Target, a Campylobacter beta-lactamase (possibly a single domain of it): MRAVSRGEWANAVQYFTAACYNYNDNEAGSCKELGVIYEYGKGGAGPQRVKKNDALSKQAYAQCCKKSGGLMRECCKKVGK

Starting antibody Fv, heavy and light variable domains: VH: QVQLVQSGGGLVKPGGSLRLSCAASGFTVSDAYMSWIRQAPGKGLEWVSDISPYSGTTEYADFVKGRLTISRDNVKNSMYLHMNSLRVEDTAVYYCARFRTDSVVWGQGTLVTVSA VL: EIVMTQSPGTLSLSPGETATLSCRASQMVFSLLIAWYQQRRGQAPRLLIYGGSKRATDTPDRFRGSGSGTDFILTISRLEPEDFAVYYCQYDLTSGFTFGQGTKLEIK

The predicted pose of the binder on its target:
């Protein structure tokens, strides 16, 4: 999470994507962070910019909902569950 | 050493039932993301179902919902595909697989033939 | 929901040539979740590329994955006889895995 603290949003996205889709655990928090980043966009016009992307945001929130077993309601609501 | 050994296939008439088995060694089945993937003769790979580690959340392809059920047994360290109401189009080699971010372990494949 | 479309359906080449296999997603996808599989006749599939471009264990360096957005490419340089097989792209969906329909790489 050091990348987010330093405003390194593109690096943070790579970290959160790898963590969210890590088949070896049930950690869903990274999926939520990834969903938020793509829902709003981050980093302005800088080299670490991540543009808003509704398609990727919904994919991340869906993974959050699934990986949490339905318990992260904020994620599940984002995808109509 | 990680290994998946399959059994339980065969020939069955339409409407029939089978249970496919996938015995795991070298890892605990409930700690892994496990899937069933099938391949009809001469056709491509088609995802069937998966079961998530720990929670055991299941997902199914649209074409199999209501007829096929994935389960696992932690005592026998095995995964199963319970097949009911089988149709001719279900004829395929069925693979069990353990998916990790950087690797996939496949079972050897089990042929299911649905024929009148 | 997301469809992975591979092209061409069949590619006929000779050993030593370079193969370029395409995979197109029906919408934007996470490139880190693109994987490529090889399937030789009579065998289970084998993971070649994960994370869009990372080679799996024992994948020769002549296999290269690339692409982003909706368009992904597997490039196989200096084709060897054992490379003539079927290749599938895959995307990891929350609702399961989506495979492309495959590209058959056959010897000319």
């Amino acid at each position: 999470m050091r990348a987010v603290s330093r405003g390194e949003w593109a690096n943070a996205v790579q970290y959160f994507t790898a963590a969210c889709y890590n088949y070896n655990d049930n950690e869903a928090g990274s999926c939520k962070e990834l969903g938020v980043i793509y829902e709003y966009g981050k980093g302005g016009a800088g080299p670490q910019r991540v543009k808003k992307n509704d398609a990727l945001s919904k994919q991340a929130y869906a993974q959050c909902c699934k990986k949490s077993g339905g318990l992260m309601r904020e994620c599940c609501k984002k995808v109509g569950k | 050493q990680v290994q998946l050994v399959q059994s339980g296939g065969g020939l069955v008439k339409p409407g029939g039932s089978l249970r496919l088995s996938c015995a795991a060694s070298g890892f605990t089945v409930s700690d892994a993301y496990m899937s069933w993937i099938r391949q009809a003769p001469g056709k491509g790979l088609e995802w069937v179902s998966d079961i998530s580690p720990y929670s055991g959340t299941t997902e199914y392809a649209d074409f199999v919902k209501g007829r096929l059920t994935i389960s696992r047994d932690n005592v026998k360290n095995s995964m199963y595909l319970h097949m009911n109401s089988l149709r001719v189009e279900d004829t395929a080699v069925y693979y069990c697989a353990r998916f990790r971010t950087d690797s996939v372990v496949w079972g050897q494949g089990t042929l299911v033939t649905v024929s009148a | 929901e997301i469809v992975m479309t591979q092209s061409p359906g069949t590619l006929s080449l000779s050993p030593g040539e370079t193969a370029t296999l395409s995979c197109r997603a029906s919408q934007m996808v996470f490139s880190l979740l693109i994987a490529w599989y090889q399937q030789r006749r009579g065998q289970a599939p084998r993971l070649l590329i994960y994370g869009g471009s990372k080679r799996a264990t024992d994948t020769p360096d002549r296999f290269r994955g690339s692409g982003s957005g909706t368009d992904f490419i597997l490039t196989i340089s200096r084709l060897e006889p054992e490379d003539f097989a079927v290749y599938y792209c895959q995307y990891d969906l929350t609702s399961g895995f989506t495979f492309g329909q495959g590209t058959k790489l056959e010897i000319k």

The site was a mostly helical surface of the target, with a loop running through Y23, N24, D25 and N26. Positions are numbered sequentially along each chain, not by an antibody convention. All structures and binding outcomes described here were computed rather than measured.

In the starting model, light F30 lay against target T17, Y21, L34, Y38 and L56, with light L32 and L33 alongside. Target Y23 was surrounded by heavy Y33, light D92 and light F97. Target Q59 formed hydrogen bonds with light Y91 and the backbone of light M28, while target K66 met heavy Y33, D50 and E59 and light T94. This design served as the first lead.

Predicted affinity for the light V29->F variant went down. The valine, in CDR-L1, had only grazed target L56 and Q59, and the phenylalanine could not be placed with confidence. The ring may have been too bulky for this spot, but that reading is tentative. The edit was dropped.

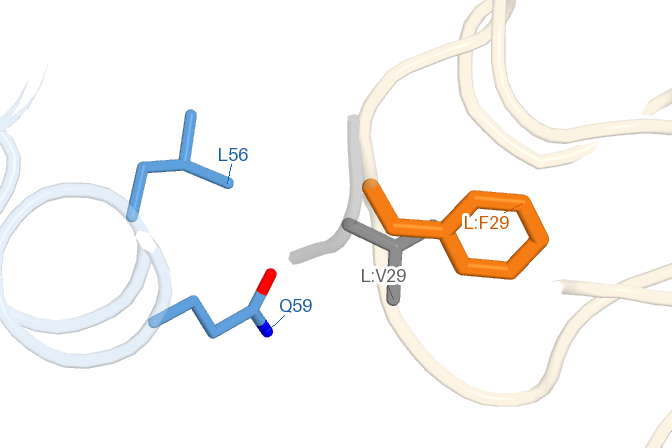
Light V29->F near target L56 and Q59, with the old side chain in gray, the new one in orange and target residues in blue. In every panel, a dashed line is a polar contact in that particular model; the discussion ignores those that don't recur across predictions.

For heavy S55->N, the computed change in binding was negligible. The serine in CDR-H2 had brushed target N26, and the asparagine found no stable partner. Elsewhere, heavy Y54 gained packing on target K67, while heavy E59 lost its contact with target K66 and light F97 with target Y23. The position appeared to contribute little, and serine stayed.

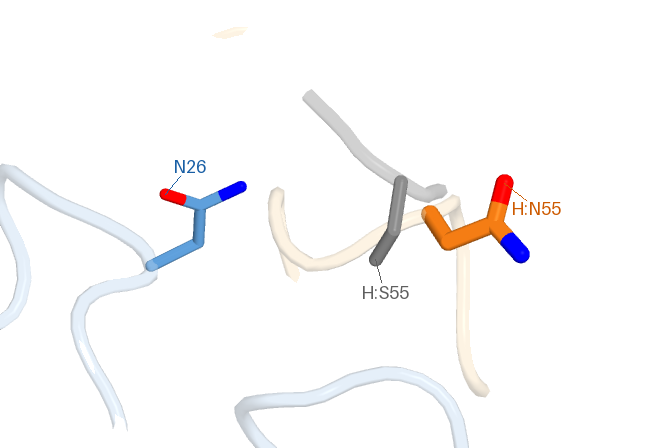
Heavy S55->N beside target N26.

At first look, heavy R100->N seemed to help predicted binding. Both side chains at this CDR-H3 position only skimmed target Y23 and N24. Heavy P53 did gain packing on target N24, but the contacts offered no clear explanation for the improvement. This variant became the current lead.

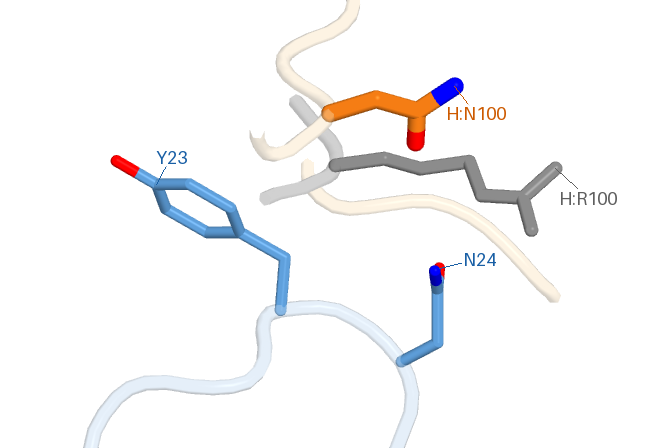
Heavy R100->N near target Y23 and N24.

Predicted affinity for the light D92->R variant rose sharply. The aspartate in CDR-L3 had both packed against target Y23 and hydrogen-bonded to it, whereas arginine kept only the packing. Heavy P53 also lost contact with target N24, heavy F99 with target Y23, and light T94 its hydrogen bond to the backbone of target Q63.

A tally of contacts would therefore have pointed the other way. One possibility is that a long, basic side chain suited the tyrosine ring better than a carboxylate, which is costly to strip of water. The edit was carried forward.

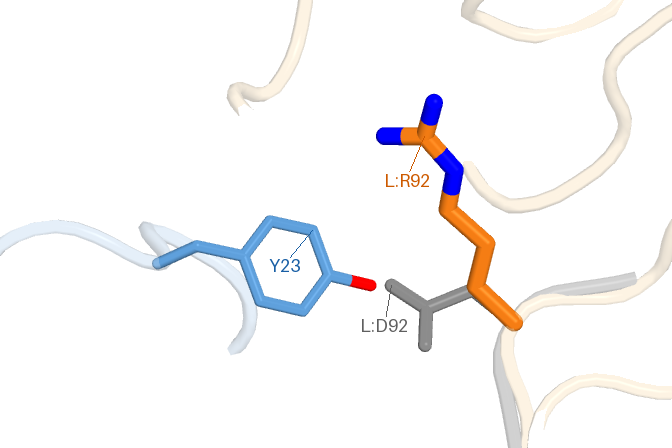
Light D92->R against target Y23.

The computed change for light S95->G was a decrease in binding. This CDR-L3 serine had no consistent target contact, and glycine came only marginally within reach of target K66. Glycine frees the backbone, so it may have loosened the loop, though the contacts did not show a cause. The current lead was unchanged.

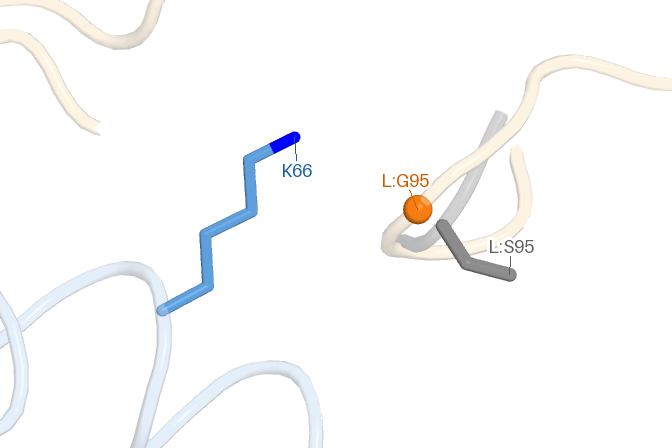
Light S95->G near target K66.

Taken together, heavy Y54->R + light R92->K appeared to improve predicted binding. In CDR-H2, the tyrosine had barely reached target N24 and D25, while arginine, a good hydrogen-bond donor, engaged the backbone of N24. The light-chain lysine still packed on target Y23 but brought its positive charge close to target K66.

Heavy F99 regained target Y23, and light I2 and M28 picked up packing on target Q59 and N53, respectively. Against that, target K66 lost its hydrogen bond with heavy Y33 and its salt bridge with heavy D50, and light T94 no longer hydrogen-bonded to target Q63. Neither edit could be credited alone, and both entered the current lead.

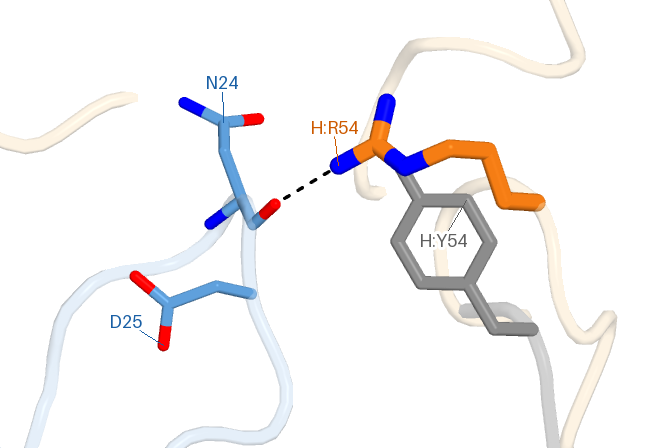
Heavy Y54->R beside target N24 and D25.

Predicted affinity for the light F30->P variant fell steeply. The CDR-L1 phenylalanine had spanned target T17, Y21, L34, Y38 and L56, and proline reached only L56. Light I2 and M28 lost packing as well. A large aromatic ring suits such a broad, largely nonpolar patch, whereas proline probably left it uncovered and may have bent the loop. Phenylalanine was retained.

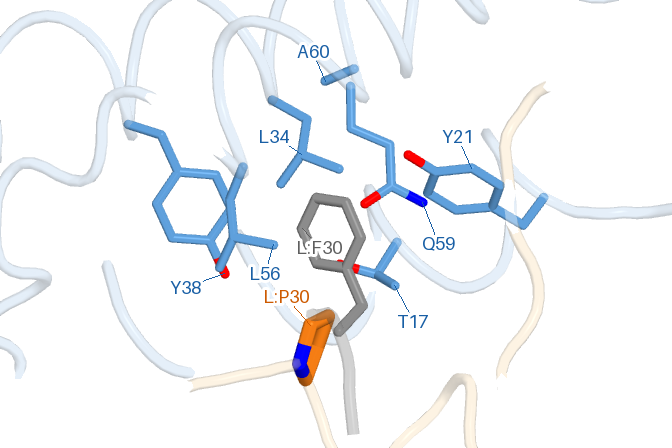
Light F30->P among target T17, Y21, L34, Y38, L56, Q59 and A60.

With heavy N100->K, computed binding showed no real change. Lysine just touched target Y23 and no longer reached N24. Heavy S55 gained a hydrogen bond to target D25 as heavy R54 lost its bond to the target N24 backbone. Since a positive charge could return here without evident cost, charge removal was an unlikely explanation for the earlier gain on replacing arginine. Asparagine remained.

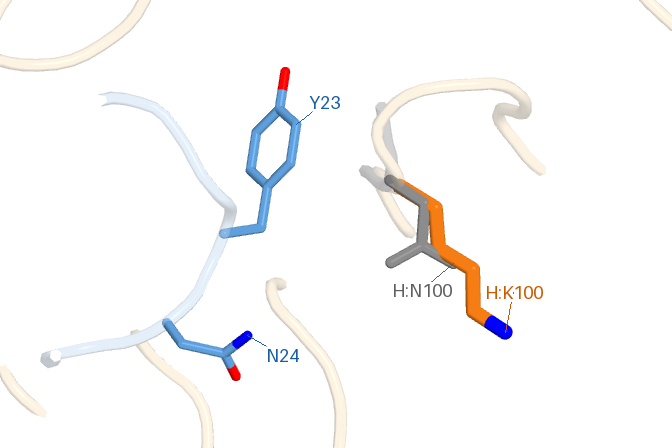
Heavy N100->K near target Y23 and N24.

Light T94->I looked very damaging to predicted binding. The CDR-L3 threonine had packed on target A62 and K66, with its backbone hydrogen-bonded to K66. Isoleucine kept that packing and added target Q63, but the hydrogen bond disappeared, as did light M28's contact with target N53. Even relief of the like-charge approach between light K92 and target K66 did not compensate. The larger, nonpolar side chain may have displaced the backbone, and it was not adopted.

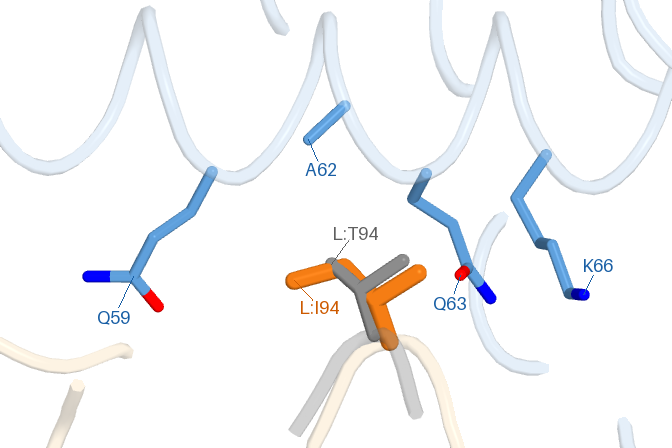
Light T94->I beside target Q59, A62, Q63 and K66.

Predicted affinity for the light S95->D variant stayed about the same. Where serine now lightly touched target K66, aspartate formed a salt bridge with it, and light K92 was no longer close to that charge. Exposed salt bridges often repay little more than the cost of displacing water, which may be what happened here. The current lead kept its serine.

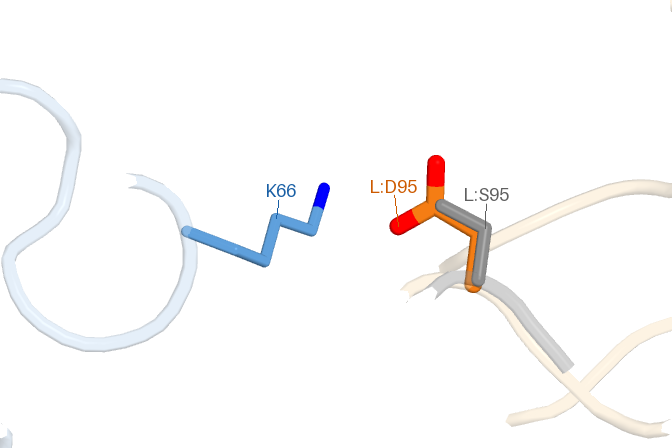
Light S95->D next to target K66.

The computed effect of heavy N100->L on binding was close to none. Like lysine, leucine only brushed target Y23. Heavy R54 shifted its hydrogen bond from the backbone of target N24 to the side chain, and heavy S55 bonded to target D25. With polar, basic and nonpolar residues faring alike, the position looked permissive, and asparagine was left in place.

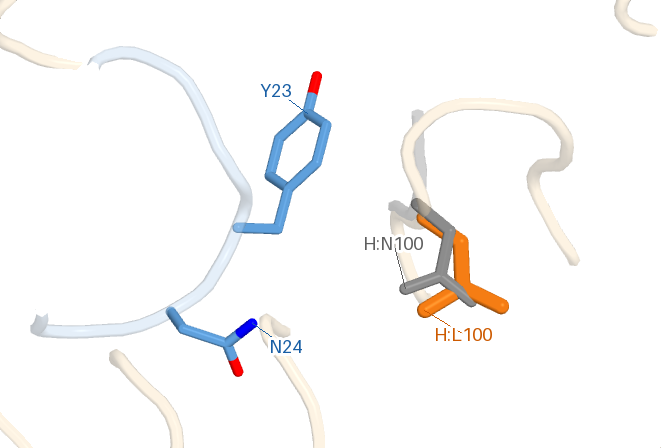
Heavy N100->L near target Y23 and N24.

On inspection, light Y91->F seemed to hurt predicted binding badly. The edit removed only a hydroxyl from CDR-L3, but with it went the hydrogen bond to target Q59, which the remaining ring scarcely touched. Light I2 also lost packing on Q59, and light M28 on target N53 and L56. The bond to the glutamine amide probably helped seat this whole part of the light chain, so tyrosine stayed.

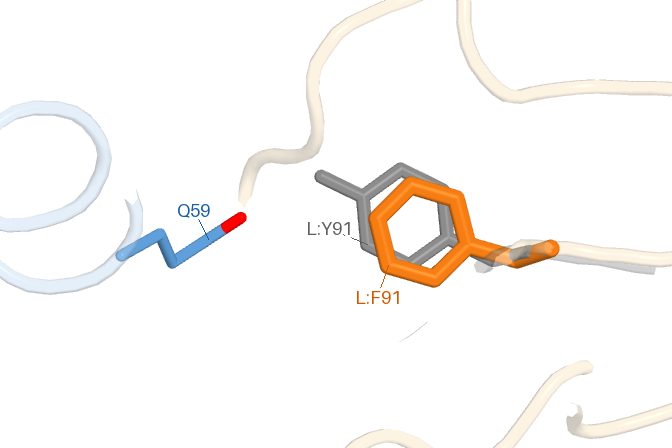
Light Y91->F facing target Q59.

Predicted affinity for the light L33->V variant dropped a long way. Both residues packed on target Y21 from CDR-L1, but the surroundings changed. Heavy R54 lost its bond to target N24 and light M28 its contact with target N53. Meanwhile heavy Y33 packed on target K66, light K92 was no longer near it, and heavy D50 and E59 formed salt bridges with target K66 and K81, respectively. The shorter, beta-branched valine may have shifted the overall fit, although the contacts did not settle the cause. The edit was discarded.

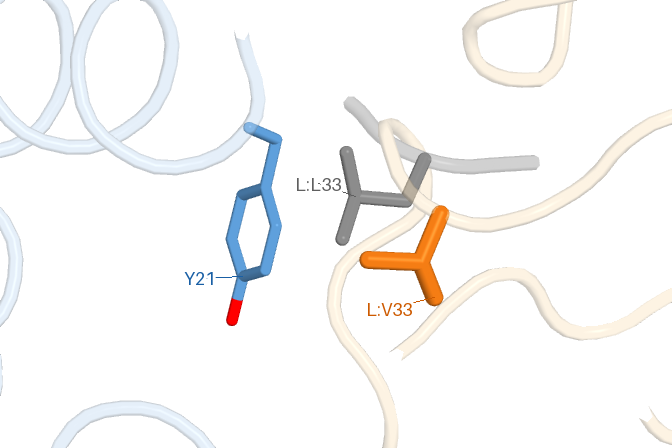
Light L33->V against target Y21.

For light Q27->W, the computed result was weaker binding. The CDR-L1 glutamine had made glancing contact with target A55 and Q59. Tryptophan packed on A55, but neighboring light M28 lost its hold on target N53 and L56. The bulky ring seems to have cost more packing than it supplied, and the current lead stood.

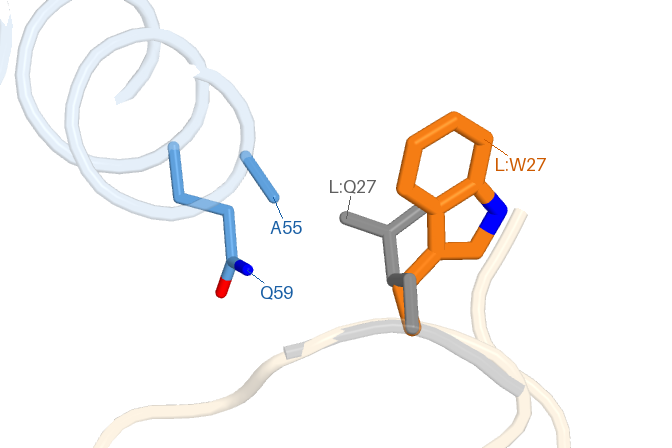
Light Q27->W near target A55 and Q59.

In combination, heavy T101->V + light Y91->M appeared to weaken predicted binding greatly. Valine turned a faint CDR-H3 contact with target Y23 into real packing, while methionine gave up the hydrogen bond to target Q59. Heavy R54 moved from the backbone to the side chain of target N24, and light I2 and M28 lost target Q59 and N53, respectively. The resemblance to light Y91->F suggested that losing the tyrosine was responsible, but the valine's own effect remained unknown. Neither edit was kept.

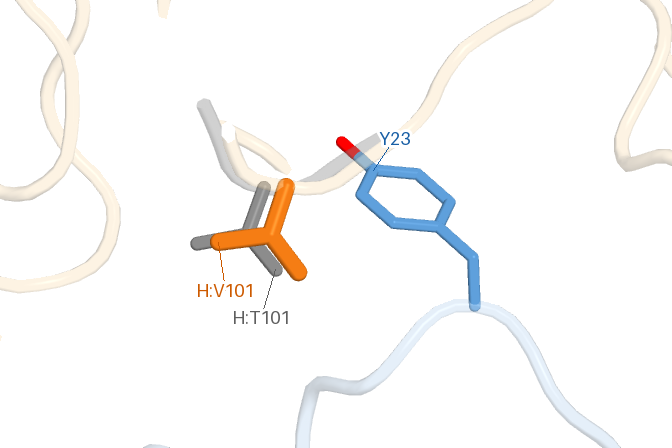
Heavy T101->V beside target Y23.

The best design overall carried heavy Y54->R + heavy R100->N + light D92->K. It was predicted to bind far better than the start, with a confidently modelled interface.

Final sequence: VH: QVQLVQSGGGLVKPGGSLRLSCAASGFTVSDAYMSWIRQAPGKGLEWVSDISPRSGTTEYADFVKGRLTISRDNVKNSMYLHMNSLRVEDTAVYYCARFNTDSVVWGQGTLVTVSA VL: EIVMTQSPGTLSLSPGETATLSCRASQMVFSLLIAWYQQRRGQAPRLLIYGGSKRATDTPDRFRGSGSGTDFILTISRLEPEDFAVYYCQYKLTSGFTFGQGTKLEIK

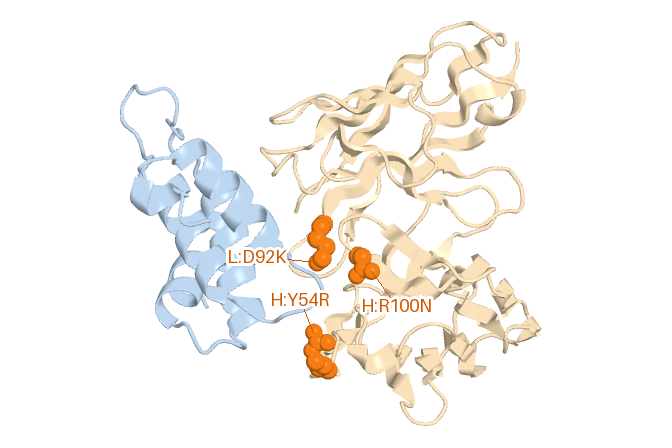
The final complex, with the target in pale blue, the antibody in pale orange and side chains that differ from the start as orange spheres.

For this target, the predictions favored an interface carried largely by the light chain: a large aromatic at light 30 over the patch around target Y21 and L56, leucine at light 33, a tyrosine hydroxyl at light 91 for target Q59, and a small threonine at light 94 beside target K66. Against target Y23, they preferred a long, basic residue to aspartate at light 92. Arginine at heavy 54, reaching target N24, was favored as part of a pair with light K92, while heavy 100 accepted asparagine, lysine or leucine.

The predictions argued against bulky aromatics at light 27 and, less certainly, light 29, as well as proline at light 30, valine at light 33, isoleucine at light 94 and glycine at light 95. Variants that added salt bridges to target K66 brought no predicted gain, so preserving the light chain's packing and hydrogen bonds looked more valuable than pairing that charge.